The target was the very-short-patch-repair endonuclease from Flavobacteriaceae.

Target sequence: MHGEAKSDKFAFAEYLRKNATPEETKLWEYLKQRPKGYKFRRQHPFNDYILDFYCHRAKLSIEIDGPIHSTQKQYDKDRTSVINEYGISEIRFSNEEIRTNFRKVKETIIATITSITKNHSL

Starting minibinder: NREEVARRRLRVLAVLESMDPDDGKYLFQPYMRSLRTGQPEIVLSAVQRQLRERRLSARQRRRFEELYEALRLYFAALAQ

Predicted structure:
């Protein structure tokens, strides 16, 4: 059972990468260029969760909220709590923000990276 | 029977591939918990909760029902 759990985690992550939404694809095309030199991974397995985009160097998770996010509030709260316990910062964008205000999305990502790395240099 | 377990696992993954990724994403954590604990009711209840509490299209409902049956058979095979 435990061996199947690890194998299924990676299979599920691979499935999500192959079936990215248009908004996930748009954000990935930017993040794969390593903004400010920071490398992101997509659909990154973490604990019992999969993170949409994760940069280990910044300890930053970027999530795109799908259309059912508002009906899954407790799940997302529990997930965020686990992420924060490991010292990972989380920012979230809606599909609409990705589609219609992508300049602001990029600005927010860069500002967040800058803020995190200034604090860690202390 | 490892061959039956592998067949059932492939069926679960095939159903997931046919679903909207957002639908499967919220089932991943209860799925991993069921595998880790050996308690299939965790993920099966999560699927039933989606069927009960969400307003689903006919296609979405069919996919969740297929997933429920695929998961039930997979965990039954794992228990043998």
């Amino acid at each position: 059972m435990h061996g199947e759990a690890k194998s299924d985690k990676f299979a599920f992550a691979e499935y999500l990468r192959k079936n990215a939404t248009p908004e996930e694809t748009k954000l990935w095309e930017y993040l794969k260029q390593r903004p400010k030199g920071y490398k992101f991974r997509r659909q990154h397995p973490f604990n019992d969760y999969i993170l949409d985009f994760y940069c280990h160097r910044a300890k930053l998770s970027i999530e795109i909220d799908g259309p059912i996010h508002s009906t899954q509030k407790q799940y997302d709260k529990d997930r965020t709590s686990v992420i924060n316990e490991y010292g990972i910062s989380e920012i979230r964008f809606s599909n609409e923000e990705i589609r219609t205000n992508f300049r602001k999305v990029k600005e927010t990502i860069i500002a967040t990276i800058t803020s995190i790395t200034k604090n860690h240099s202390l | 029977n490892r061959e039956e377990v592998a067949r059932r696992r492939l069926r679960v993954l095939a159903v997931l591939e046919s679903m909207d990724p957002d639908d499967g994403k919220y089932l991943f954590q209860p799925y991993m918990r069921s595998l880790r604990t050996g308690q299939p009711e965790i993920v099966l209840s999560a699927v039933q909760r989606q069927l009960r509490e969400r307003r689903l299209s006919a296609r979405q409902r069919r996919r969740f029902e297929e997933l429920y049956e695929a998961l039930r058979l997979y965990f039954a095979a794992l228990a043998q």

All structures and effects described here were predicted by computer, and none was confirmed by experiment.

## Step 1: Q29L

Making Q29L in this binder lowered predicted binding, so the starting design remained the parent, the best design so far. Q29, on binder helix 2, had rested against target D48, Y49 and Y75. With leucine, the binder could not be placed reliably, perhaps because this partly polar patch suited an amide better.

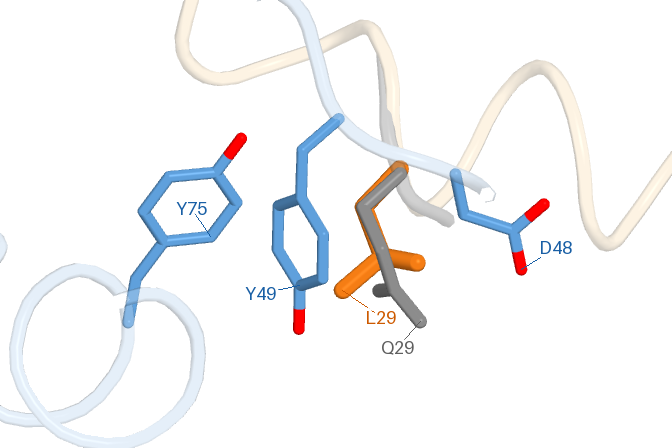
Q29L beside target D48, Y49 and Y75, with the old side chain gray, the new one orange and target residues blue. Each close-up shows one of several predicted models, with close polar atoms joined by dashes; only those that persist from model to model count as bonds in the text.

## Step 2: D22R

With the parent as the baseline, D22R greatly raised predicted affinity and was kept. On helix 2, aspartate had only grazed target G66, P67 and I68, whereas arginine hydrogen-bonded to the backbone of target I64. Binder K25 gained hydrogen bonds to target Q43 and the I50 backbone, although some packing on target F12 and I68 was lost. Removing a negative charge near target D52 and D65 may also have helped.

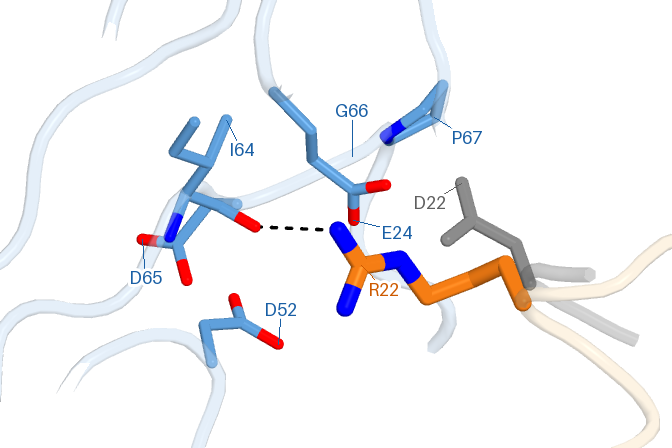
D22R among target E24, D52 and I64 through P67.

## Step 3: R22K

R22K was predicted to underperform the parent and was dropped. Lysine kept the charge but lay against target T21, giving up the bond to the I64 backbone, and binder K25 lost its bond to target I50. Positive charge alone was apparently not enough.

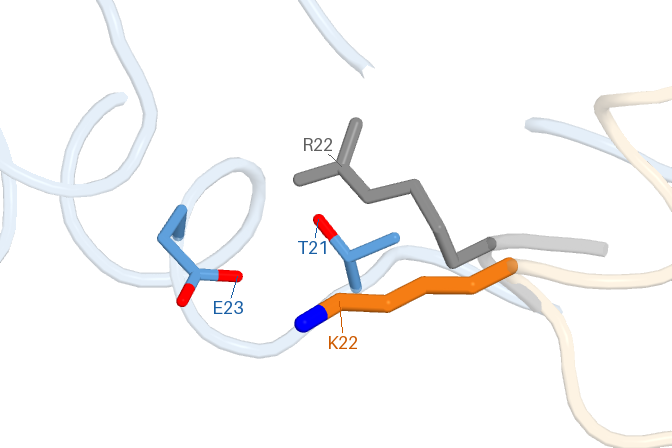
R22K near target T21 and E23, with the old binder overlaid on the new pose.

## Step 4: M32Y

Against the parent, M32Y lost on predicted affinity and was discarded. The helix 2 methionine had touched target K9 and D48. Tyrosine kept both, reached target D8 and hydrogen-bonded to the K9 backbone, so the contacts did not explain the loss.

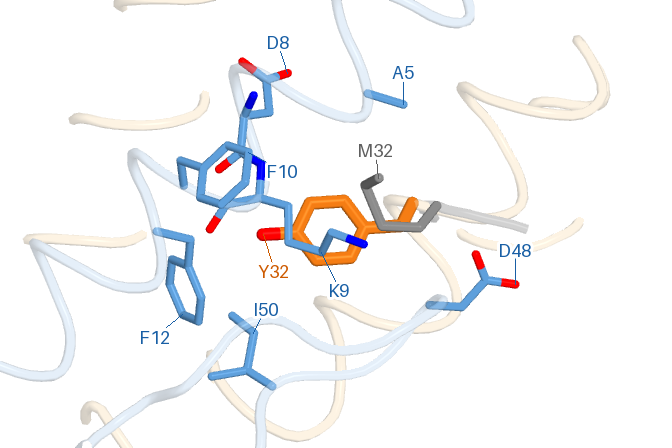
M32Y surrounded by target residues including D8, K9 and D48.

## Step 5: L73A

The verdict on L73A was essentially unchanged predicted binding, and the parent stayed. Neither side chain at this helix 4 position made lasting contact with the target.

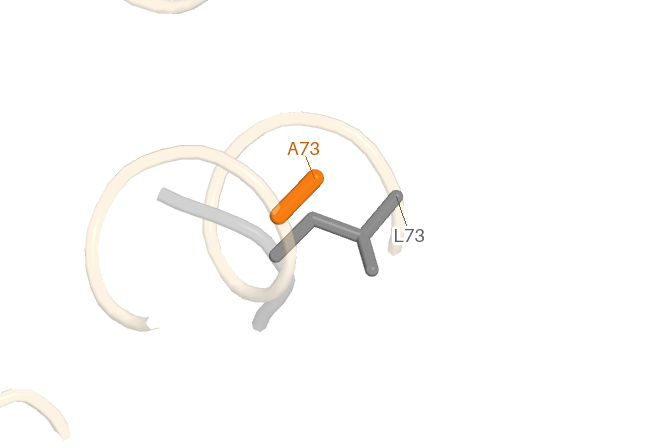
L73A, with no target residue near enough to show.

## Step 6: L35F

The L35F variant was expected to bind far less strongly and was set aside. The helix 2 leucine had only brushed target D8, yet phenylalanine left the complex without a dependable arrangement. A rigid ring may have been too bulky here.

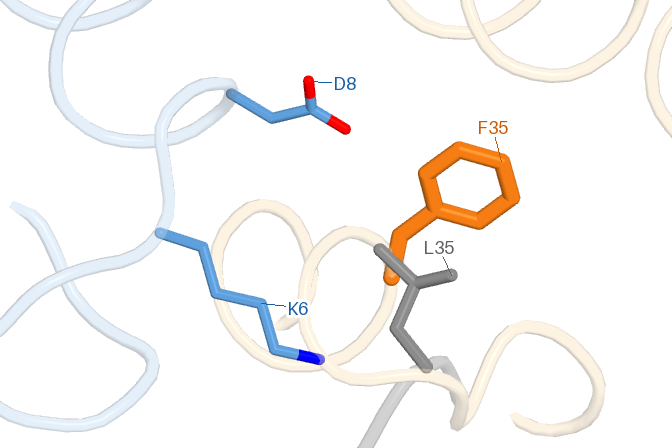
L35F overlaid on the parent's pose, near target K6 and D8.

## Step 7: E17M

With E17M, predicted binding went up, and the variant became the parent. Both residues, on helix 1, lay against target F12 and Y15 and hydrogen-bonded to Y15 through their backbone, but methionine also reached target A11. A nonpolar chain probably suited this aromatic patch better than a carboxylate.

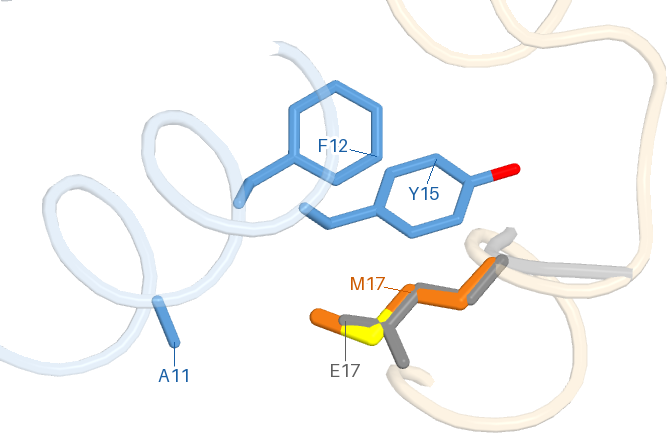
E17M beside target A11, F12 and Y15.

## Step 8: V47I

V47I left predicted affinity near the parent's baseline and was not kept. On helix 3, neither valine nor the larger isoleucine steadily engaged the target.

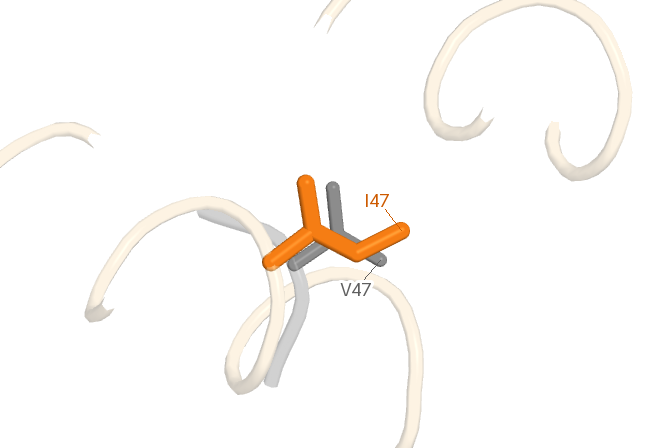
V47I, with no target residue within drawing range.

## Step 9: R9Y

R9Y fell far short of the parent in predicted binding and was dropped. From helix 1, arginine had touched target E4, hydrogen-bonded to S7 and formed a salt bridge with D8. Tyrosine merely leaned on D8, and binder L13 and M17 lost contacts too. This acidic patch seemed to favor a long, positive side chain.

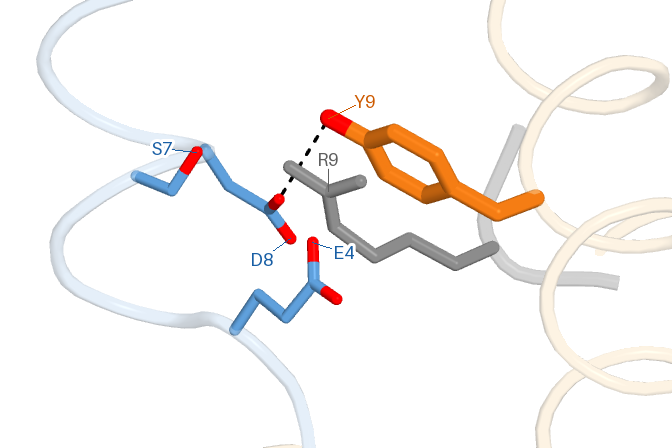
R9Y facing target E4, S7 and D8.

## Step 10: P21K/Q50D/L73A

Against the parent, P21K/Q50D/L73A won on predicted affinity, and all three changes were carried forward. On helix 2, proline had skimmed the target, whereas lysine met target L16, bonded to the N19 backbone and formed a salt bridge with E24. On helix 3, binder D50 preserved glutamine's hydrogen bond to target T71, while binder A73 had no stable contact. The contacts pointed toward position 21, but P21K was never tested alone.

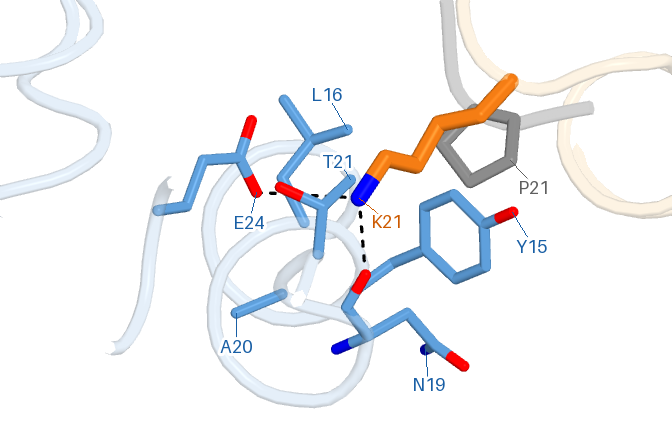
P21K near target L16, N19 and E24.

## Step 11: P30Q

The verdict on P30Q was improved predicted binding, making this the new parent. Glutamine settled against target Y75, which proline had hardly reached. Binder Q29 gained hydrogen bonds to target Y75 and the I50 backbone, although binder K25 came near the like-charged target R79. Replacing proline may have let helix 2 seat itself better.

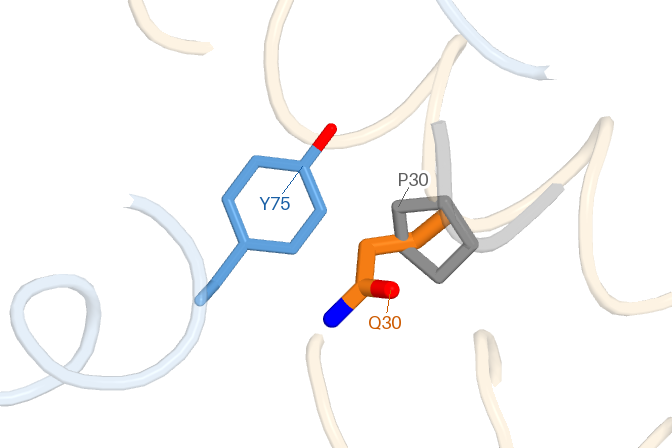
P30Q next to target Y75.

## Step 12: K21R/M32L/L35E

The K21R/M32L/L35E variant was expected to bind about as strongly as the parent, which stayed. Arginine kept lysine's contacts and added target T21. Leucine held target K9 and D48 but lost A5, and glutamate only grazed target M1 and A5. The changes were either individually tolerated or offset one another.

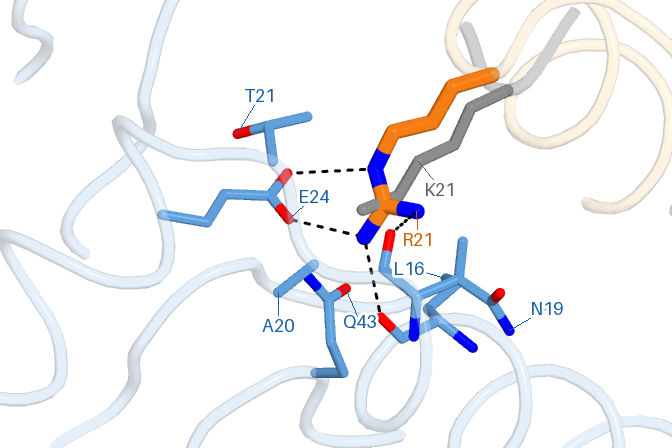
K21R among target L16, N19, T21 and E24.

## Step 13: D23N

With D23N, predicted binding stayed about level, and the change was not kept. The helix 2 aspartate had scarcely touched target Q72, and asparagine found no regular partner, so little seemed to depend on this charge.

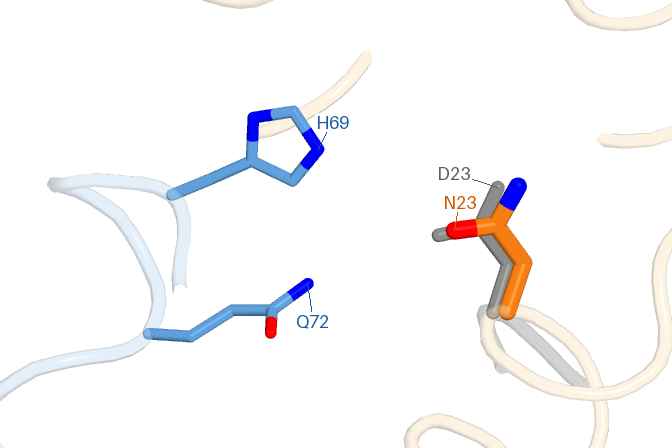
D23N near target H69 and Q72.

## Step 14: L35E

L35E alone held predicted affinity near baseline and was not adopted. Leucine's packing against target A5 gave way to glancing contact with H2 and A5. Since this position accepted a charge, phenylalanine's earlier loss more likely reflected size or shape.

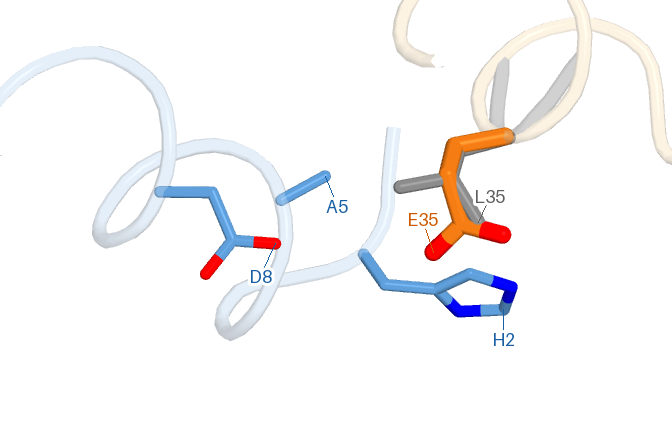
L35E beside target H2, A5 and D8.

## Step 15: K25Y/Q29H/D50T

K25Y/Q29H/D50T was predicted to underperform the parent by a wide margin and was discarded. Tyrosine still hydrogen-bonded to target Q43, but a hydrogen bond replaced lysine's salt bridge with target D52. Histidine lost glutamine's hydrogen bond to target Y75, and both positions lost their bonds to the target I50 backbone. Threonine let go of target T71. Any of these losses could have contributed.

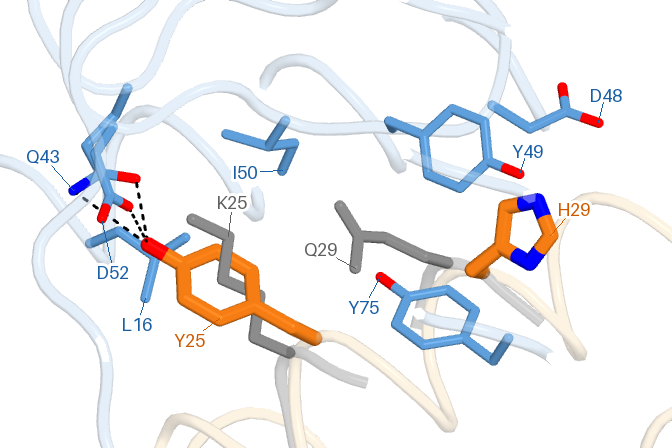
K25Y and Q29H near target Q43, I50, D52 and Y75.

## Step 16: R22Q/R55K/R62E

Against the parent, R22Q/R55K/R62E roughly tied on predicted affinity and was not kept. Binder R22 had by now been bonding to the backbone of target G66 and P67, and glutamine retained the P67 bond. Binder positions 55, in a loop, and 62, on helix 4, had no lasting contacts before or after. Together with R22K, this suggested that reaching this stretch of backbone mattered more than positive charge.

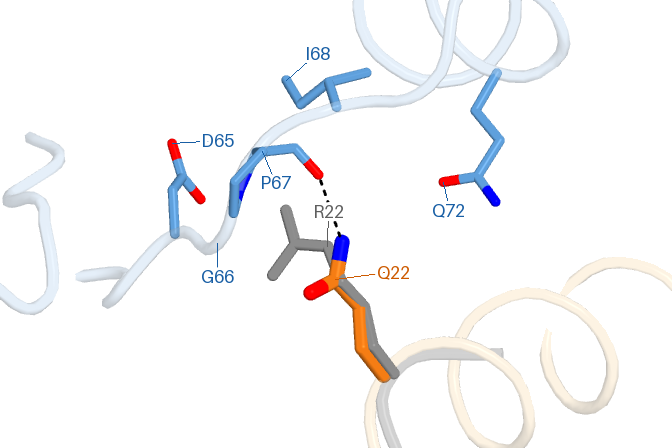
R22Q alongside target D65, G66, P67 and I68.

## Step 17: G24Y

The verdict on G24Y was sharply reduced predicted binding, so glycine stayed. From helix 2, it had just grazed target F12. Tyrosine pressed against target F12, Y15 and L16, while binder R22 lost its bond to target P67. Despite the added packing, the ring may have wedged the helix out of position.

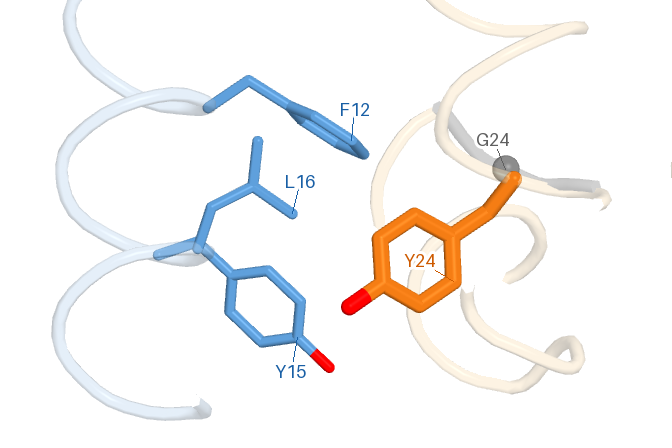
G24Y facing target F12, Y15 and L16.

## Step 18: R49Q

The R49Q variant was expected to bind about as strongly as the parent and was not adopted. Both helix 3 side chains rested on target T71, a contact that apparently needed no charge. A new salt bridge between binder R9 and target E4 brought no evident net gain.

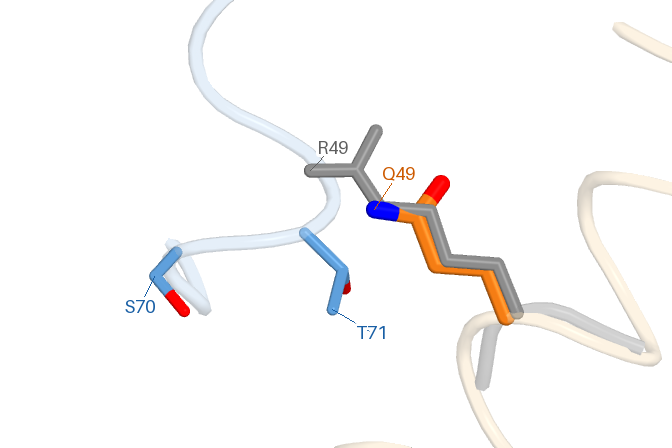
R49Q beside target S70 and T71.

## Step 19: K21Q

Making K21Q left predicted binding about where it was, and lysine was retained. Glutamine still touched target L16 and bonded to the N19 backbone but lacked the salt bridge with E24, which therefore looked dispensable. Binder R9 also regained a hydrogen bond to target S7.

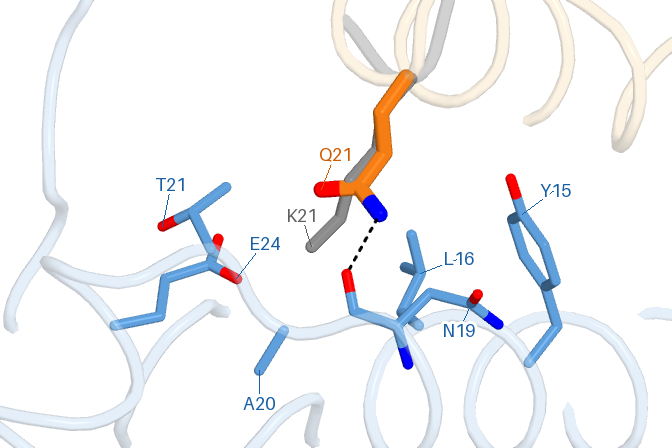
K21Q near target L16, N19 and E24.

## What the predictions favored

The best design came from step 11. It carried E17M/P21K/D22R/P30Q/Q50D/L73A and was predicted to bind far better than the start.

Final sequence: NREEVARRRLRVLAVLMSMDKRDGKYLFQQYMRSLRTGQPEIVLSAVQRDLRERRLSARQRRRFEELYEALRAYFAALAQ

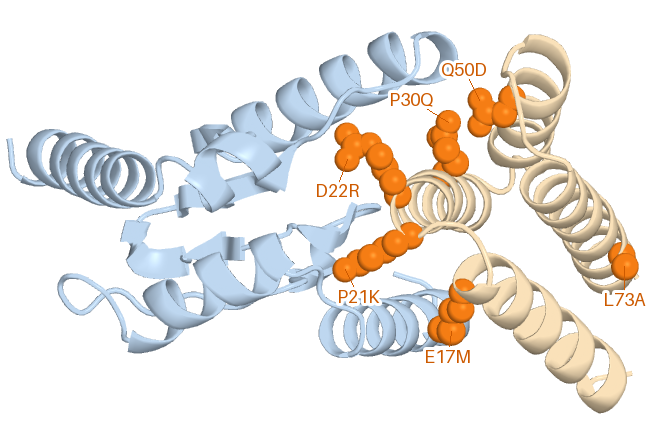
The final complex, with the target pale blue, the binder pale orange and changed side chains as orange spheres.

Binder helix 2 carried most of the modelled interface, and the predictions favored long polar side chains there that could hydrogen-bond to target backbone. That meant lysine, arginine or glutamine at 21, and arginine or glutamine at 22, though some were tested only in combination. They favored keeping binder K25 and Q29 against target I50, D52 and Y75, and glutamine over proline at 30. Binder Y26, F28, Y31 and R36 also made contacts but were never varied.

On helix 1, the predictions favored arginine at 9 opposite target D8, and methionine at 17 on target F12 and Y15. Binder positions 23, 47, 49 and 73 tolerated the changes tried.

The predictions argued against aspartate or lysine at binder position 22, leucine at 29, and the aromatic rings tried at 9, 24, 32 and 35, even where those rings added contacts.